Side-chain preferences of a minibinder against a NifB/NifX family protein

A helical tryptophan is the most distinctive residue of the site studied on this target, a NifB/NifX family molybdenum-iron cluster-binding protein. The site also takes in a proline-serine-alanine loop and a second helix bearing histidine, glutamate and phenylalanine.

Target sequence: MALRVMKIALPETGGIVSGPGEAEMVRIYETEPSISIIEQYENPALTAPSARGIWMLRSALDRGASTIIVSGIGSHAFEFLEGKGDLYIAAGMGIEEAVENFKSGKLPKLDHPNHQSDHSHNNEQ

Starting binder, 76 residues: QVLTEEEREEIFAALFLPPEKIDEERFERLISLFARIGFSAEEVRKGLEESSRDEEALLRYKDEVLRRIEEARRRQ

The predicted pose of the binder on its target:
Amino acid sequence: MALRVMKIALPETGGIVSGPGEAEMVRIYETEPSISIIEQYENPALTAPSARGIWMLRSALDRGASTIIVSGIGSHAFEFLEGKGDLYIAAGMGIEEAVENFKSGKLPKLDHPNHQSDHSHNNEQ
Amino acid sequence: QVLTEEEREEIFAALFLPPEKIDEERFERLISLFARIGFSAEEVRKGLEESSRDEEALLRYKDEVLRRIEEARRRQ
Repeated sequence: MALRVMKIALPETGGIVSGPGEAEMVRIYETEPSISIIEQYENPALTAPSARGIWMLRSALDRGASTIIVSGIGSHAFEFLEGKGDLYIAAGMGIEEAVENFKSGKLPKLDHPNHQSDHSHNNEQ
Repeated sequence: QVLTEEEREEIFAALFLPPEKIDEERFERLISLFARIGFSAEEVRKGLEESSRDEEALLRYKDEVLRRIEEARRRQ
């Protein structure tokens, strides 16, 4: 069986998993042969005029990361990602813990939006 | 206010959608929103189609939407 390199993207602020539209930074990890950071860059969502989460998601997809771990996601960003990648939730979790939990199958996969773009105060945008 | 924050997000998010995800009801609503900032229905149709297929078109149309939002704001 050929070894598969899997890239994971996480929006984060201060090392804590954050919302794709609000995070200061984005981290890209590979999980094979072991967990290691590939890249960390400033979140393009912070300079976007609107639909900020979508800009973060595009930046991750452009870097080959189709598994995205977030604290929450709005309906428009979820709709954009449909068919392009997979979403997992790690609200309030440190980045290292989130990646470890993902690899051990402990993170819930998101099959529907858990944050509305303009009405929720419980999740990051 | 020409557009609410929710309406702005709706307009900008639409630029990323493939045309097949935009049904007739959604398209009519988008025409209504875009009209508030000076787009004709033909401009909307062409812009959404082009932006869904071409990143350079997406960036240009994003900038044009911003410009028209600002123009509409100044004329309120």

Structures and outcomes alike were computed rather than measured, with each change in binding inferred from how a structure prediction model rated the variant's interface.

At the start, the binder's helix 1 ran past target P49, S50 and H76 and set F16 against the tryptophan, W55. The following loop and helix 2 faced an acidic edge formed by target E79 and E82, while helix 4 covered target P49, W55 and R58. In each round a script made swaps in the template, meaning the best design so far.

Round 1. F16M+E55Q replaced a phenylalanine nestled among target I54, W55, R58 and F80, and a helix 4 glutamate salt-bridged to target R58. The variant ranked far lower, and the model could not place it with confidence. Flexible methionine may have been a poor substitute for a broad, rigid ring, although the two swaps were not separated.

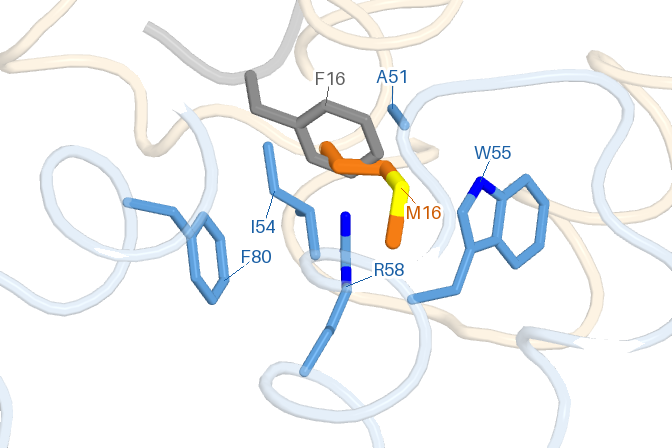
F16M among target A51, I54, W55, R58 and F80, with the old side chain gray, the new one orange and target residues blue. The close-ups each come from a single predicted structure, whose polar contacts are dashed; the text counts only contacts that most of the models share.

Round 2. E25P+R26D altered helix 2, where E25 had no lasting target contact and R26 formed a salt bridge with target E79. The pair was predicted to be very harmful. Neither new residue engaged the target, and binder A13 and L17 lost their contacts with target H76 and E79. Charge reversal beside an acid was a plausible cause, as was distortion of the helix by proline.

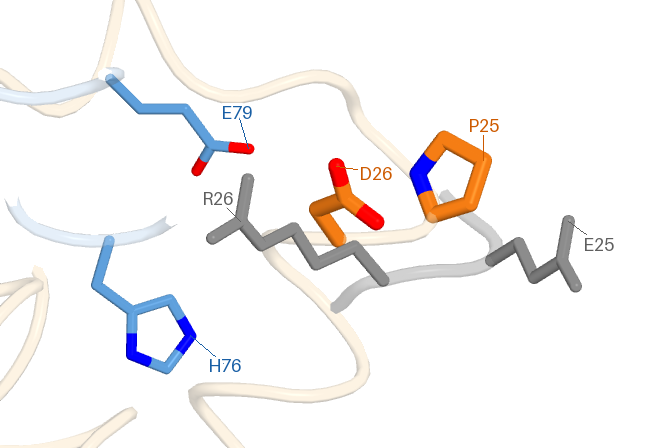
E25P+R26D, shown with target H76 and E79.

Round 3. E6D shortened a helix 1 glutamate that made no consistent contact with the target. The design ranked higher and became the template. Aspartate kept the charge and likewise found no steady partner, so the contacts did not explain the gain.

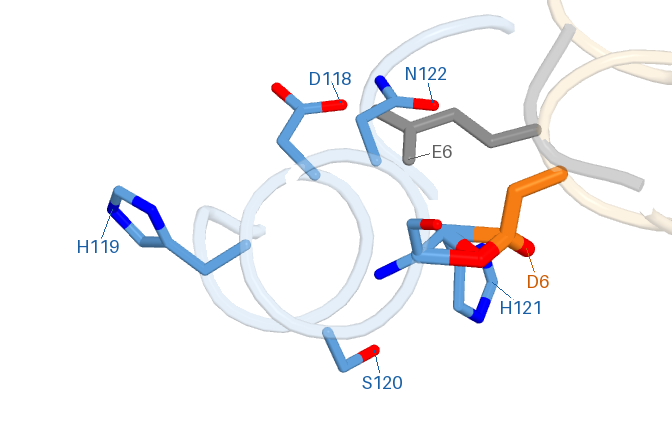
E6D, shown with target residues D118 through N122.

Round 4. R8E+F12H changed two helix 1 residues that faced the target loop: R8 had hydrogen-bonded to its P49 backbone, and F12 had rested against P49 and S50. By the model, this variant was much less likely to bind. No reliable arrangement of the complex emerged. Either the reversed charge or the smaller, more polar ring could have loosened the hold on the loop.

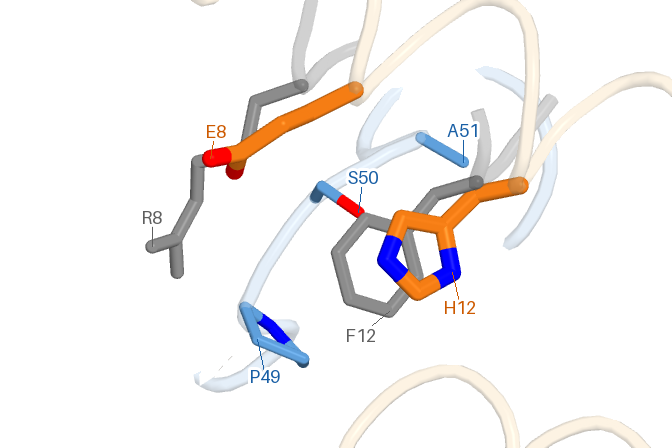
R8E+F12H beside target P49, S50 and A51.

Round 5. E55N+K62Y fell in helix 4. Binder E55 lay against target R58, near the like charge of target D62, and binder K62 lay across target P49 and W55. The pair was expected to enhance affinity, and both swaps were carried forward. N55 hydrogen-bonded to target R58. Y62 kept the lysine's packing partners, reached target S50, and hydrogen-bonded to the S50 backbone and to target W55. Binder R8 and E9 also acquired hydrogen bonds to S50. Tyrosine probably suited this spot by combining a flat surface with a polar tip, while asparagine may have relieved charge repulsion.

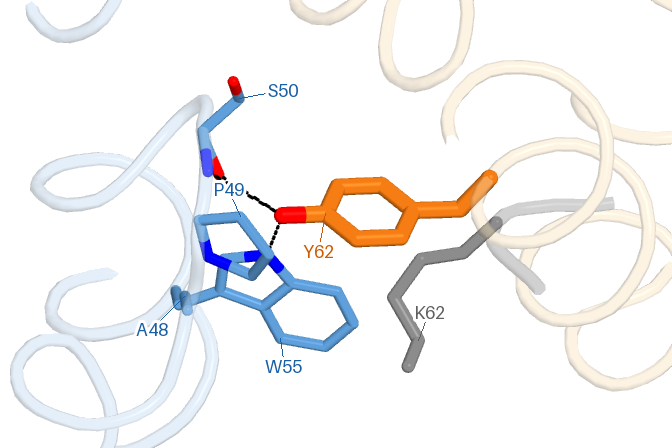
K62Y with target A48, P49, S50 and W55.

Round 6. E9Q+Y62V replaced that tyrosine along with helix 1 residue E9, which hydrogen-bonded to target S50 and the A51 backbone. The result ranked lower than the template. Q9 only brushed the target, V62 retained just target W55, and binder R8 lost its bond to S50. Valine seemed too short to span tryptophan and loop, and the neutral amide may have been a weaker acceptor than the carboxylate.

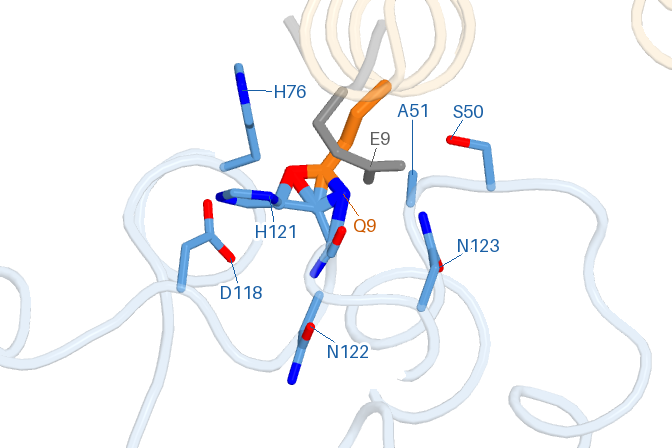
E9Q with target residues including S50, A51 and H76.

Round 7. R8G+L58E removed the arginine bonded to target S50 and changed a helix 4 leucine that grazed target R58. A large reduction in affinity was predicted. Binder E58 gained a salt bridge to target R58, but G8 scarcely reached S50, and binder E9 lost its bonds to the loop. The new ion pair apparently could not compensate for the disrupted loop contacts.

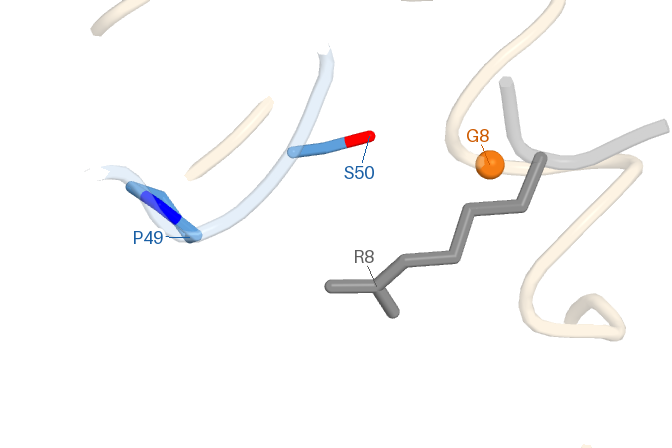
R8G beside target P49 and S50.

Round 8. Q1M+Y62F changed the binder's first residue, which had no regular target contact, and removed the hydroxyl from the tyrosine bonded to target S50 and W55. The model judged binding less likely. F62 still lay against target P49 and W55 but made no hydrogen bonds, and binder R8 and E9 lost theirs to S50. Since M1 also stayed out of the interface, the missing hydroxyl was the likelier cause.

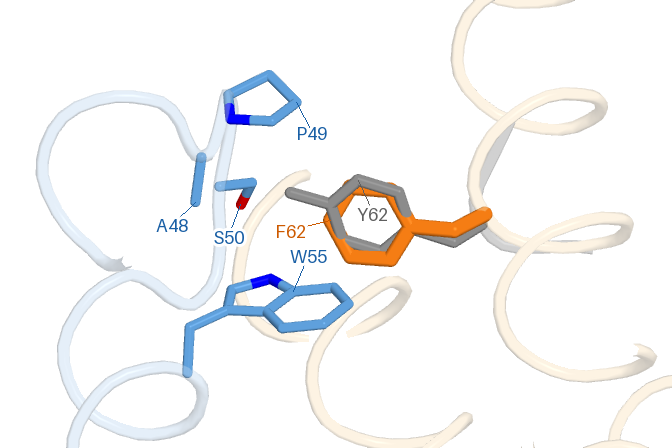
Y62F with target A48, P49, S50 and W55.

Round 9. E9A+F12P replaced the glutamate bonded to target S50 and A51 and the phenylalanine resting on S50. These swaps ranked far lower, leaving the binder's position uncertain. Alanine cannot form the glutamate's side-chain bonds, and proline within helix 1 may have bent the segment that carried F16.

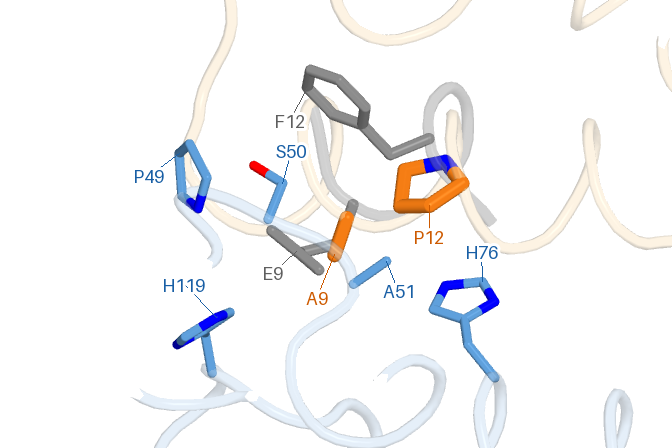
E9A+F12P laid onto the template's pose, with target P49, S50, A51, H76 and H119.

Round 10. F12L+L59M exchanged hydrophobic residues in helices 1 and 4 that touched target S50 and W55, respectively. The combination was predicted to be harmful. M59 maintained contact with the tryptophan, whereas L12 hardly met S50, and binder R8 and E9 no longer bonded to that serine. This pattern suggested that the ring at position 12 supported the loop contacts, though methionine could have contributed to the loss.

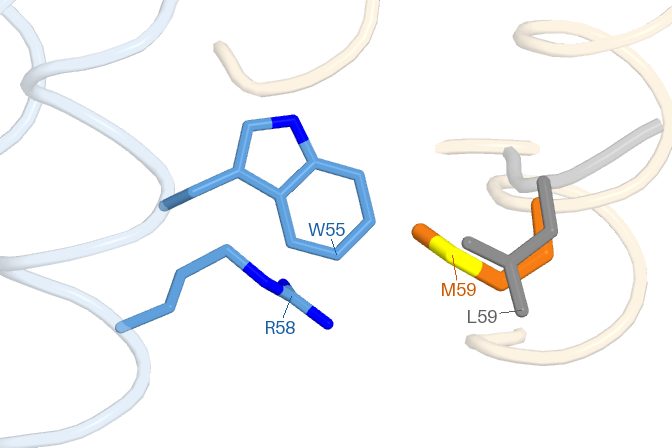
L59M beside target W55 and R58.

Round 11. E10T+R26E altered a helix 1 glutamate lying against target H76 and the arginine paired with target E79. Affinity was expected to fall. T10 made only marginal contact with H76, E26 put a negative charge near E79, and binder K21 lost its polar links to target E79 and E82. Repulsion would fit both acids tried at position 26, although neither was tested alone.

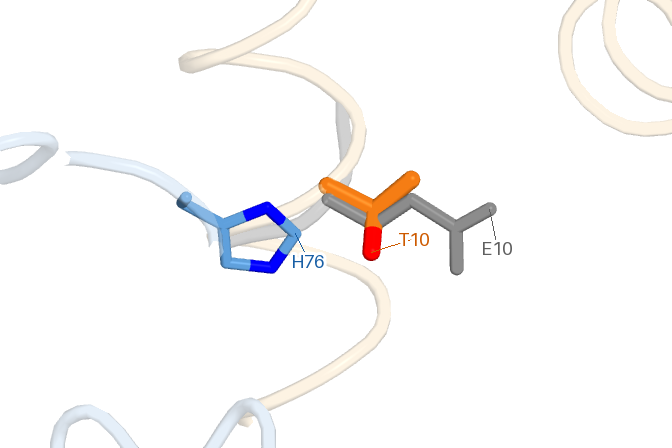
E10T beside target H76.

Round 12. K21R changed a binder loop lysine that leaned on target E79, hydrogen-bonded to its backbone and formed a salt bridge with target E82. The swap was predicted to be harmless but offered no advantage, so the template kept lysine. R21 bonded instead to the E82 backbone. The exact contacts perhaps mattered less than having a positive charge near the acidic edge.

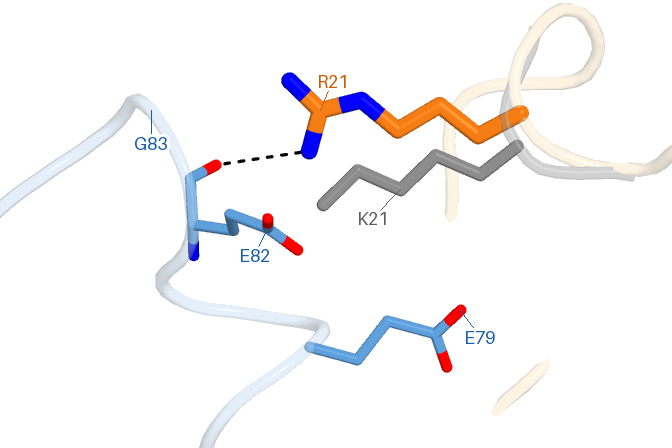
K21R with target E79, E82 and G83.

Round 13. L17K put lysine in place of a leucine that sat just after helix 1, against target E79. This single swap ranked far lower. K17 did form a salt bridge with E79, but binder K21 lost its bonds to target E79 and E82, and binder E9 lost its bond to target S50. Leucine probably supplied nonpolar packing that organised the binder's loop, and a second lysine may have competed with K21.

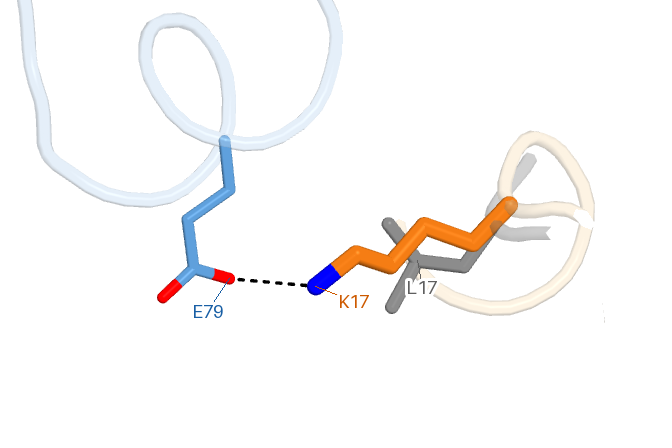
L17K beside target E79.

Round 14. E10L+F16Y replaced the glutamate touching target H76 and added a hydroxyl to the ring surrounded by target A51, I54, W55, R58 and F80. Binding became much less likely, by the model, which found no dependable placement for the binder. The largely nonpolar pocket may have lacked room or a partner for the hydroxyl, but an effect of L10 could not be excluded.

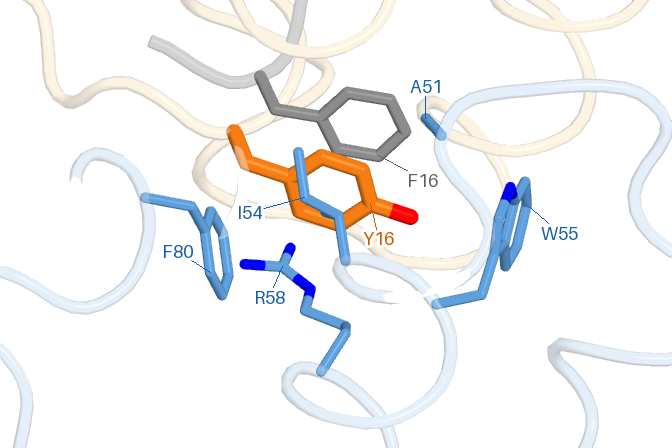
F16Y among target A51, I54, W55, R58 and F80.

Round 15. K21E+Y62R reversed the charge facing target E79 and E82 and replaced the tyrosine spanning target P49, S50 and W55. The variant ranked lower. The binder shifted on the target, leaving E21 with only a glancing contact to target K84. R62 covered target P49 and W55 without the tyrosine's hydrogen bonds, and binder R8 and E9 let go of S50. Repulsion at the acidic edge and a weaker grip on the loop were both plausible causes.

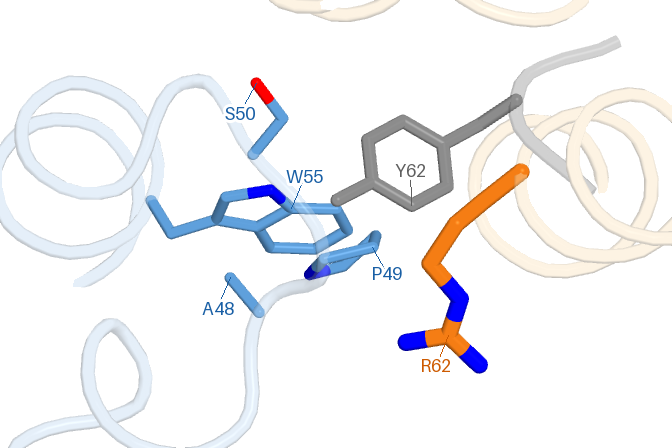
Y62R with target A48, P49, S50 and W55.

Round 16. E9K reversed the charge of the glutamate bonded to target S50 and the A51 backbone. It was expected to reduce affinity sharply. K9 merely skimmed target S50 and H76, and binder R8 also lost its bond to S50. Lysine's ammonium group cannot accept hydrogen bonds, which suggested that the loop favored an acceptor here, preferably a charged one given round 6.

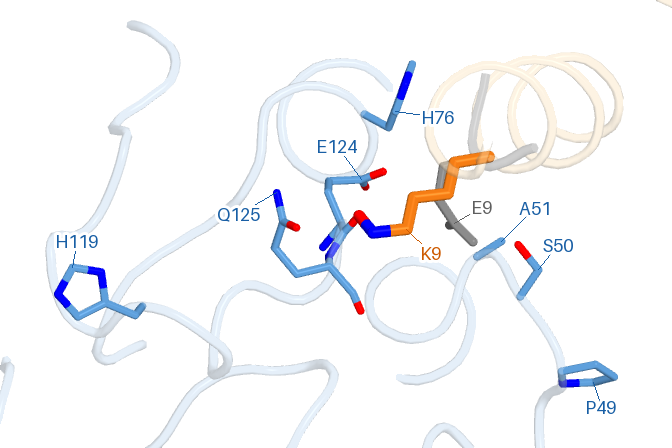
E9K with target residues including P49, S50, A51 and H76.

Round 17. E5G+D6E changed the early part of helix 1, where E5 had no persistent target contact and D6 lightly touched target S117. The pair was predicted to be helpful and entered the template. The restored E6 hydrogen-bonded to target H76, while G5 had no steady partner. Glutamate's longer reach offered one explanation, but this round alone could not divide the credit.

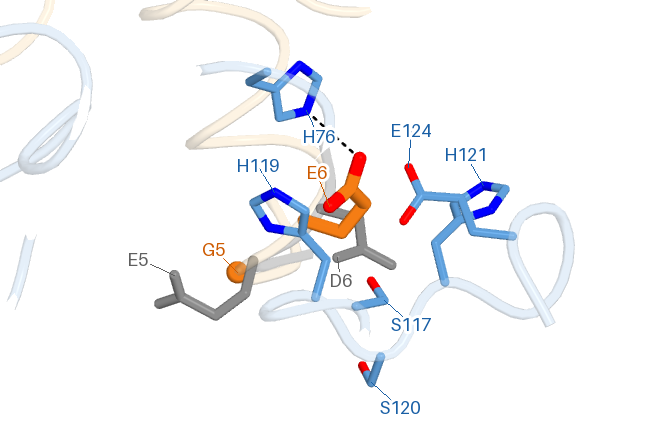
E5G+D6E with target residues including H76 and S117.

Round 18. R8K+Y62W replaced the arginine bonded to target S50 and the tyrosine bonded to target S50 and W55. The design ranked lower than the new template. W62 contacted target P49, A51 and W55 without hydrogen bonding, K8 barely reached S50, and binder E9 left the loop for target H76. Conserving charge and aromaticity seemed insufficient without the original hydrogen-bonding geometry.

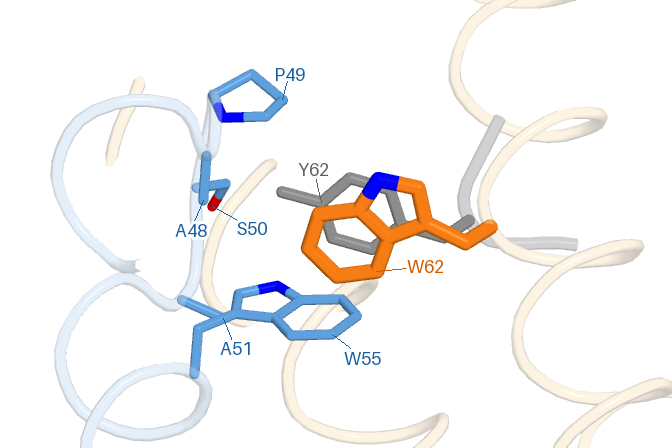
Y62W with target A48, P49, S50, A51 and W55.

Round 19. E6D shortened the glutamate now bonded to target H76. The variant ranked about level with the template, which kept E6. D6 had no stable target contact, so the H76 bond appeared dispensable. This pointed to E5G as the source of the gain in round 17, for reasons the contacts did not reveal.

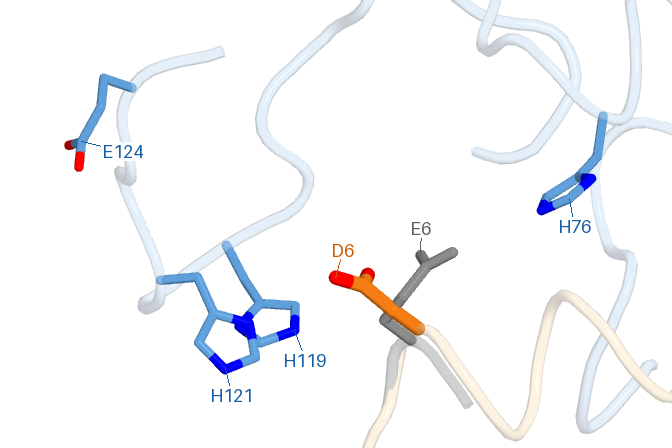
E6D with target H76, H119, H121 and E124.

The best design was the template from round 17. It differed from the start by E5G+E55N+K62Y, ranked far higher, and had a confidently predicted interface.

Final binder: QVLTGEEREEIFAALFLPPEKIDEERFERLISLFARIGFSAEEVRKGLEESSRDNEALLRYYDEVLRRIEEARRRQ

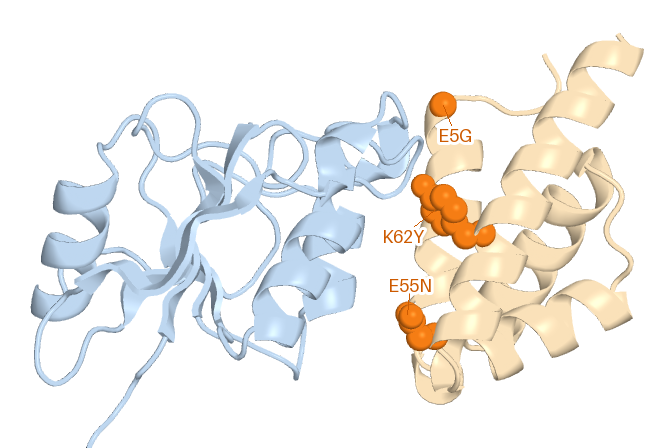
The final complex, with the target pale blue, the binder pale orange and side chains that differ from the start as orange spheres.

The predictions favor a binder that surrounds target W55 and hydrogen-bonds to the neighboring P49–A51 loop. Binder position 16 is best served by phenylalanine in the nonpolar pocket, although methionine and tyrosine were tried only alongside other swaps. Position 62 favors tyrosine, whose ring and hydroxyl link tryptophan to loop; variants carrying valine, phenylalanine, arginine or tryptophan all ranked lower. Binder R8, E9 and F12 complete the arrangement around target S50, with the most direct evidence for the carboxylate at position 9. On helix 4, the preferred design sets leucine 59 against target W55 and a neutral asparagine at position 55 beside target R58.

At the target's acidic edge, the predictions favor leucine at binder position 17 and positive side chains at 21 and 26, with either lysine or arginine at 21. Position 6 tolerates either acid when glycine precedes it. The models argue against acids at 21 or 26, lysine at 9 or 17, proline in the contacting helices, and any new salt bridge gained at the cost of existing packing or the hydrogen bonds around target S50.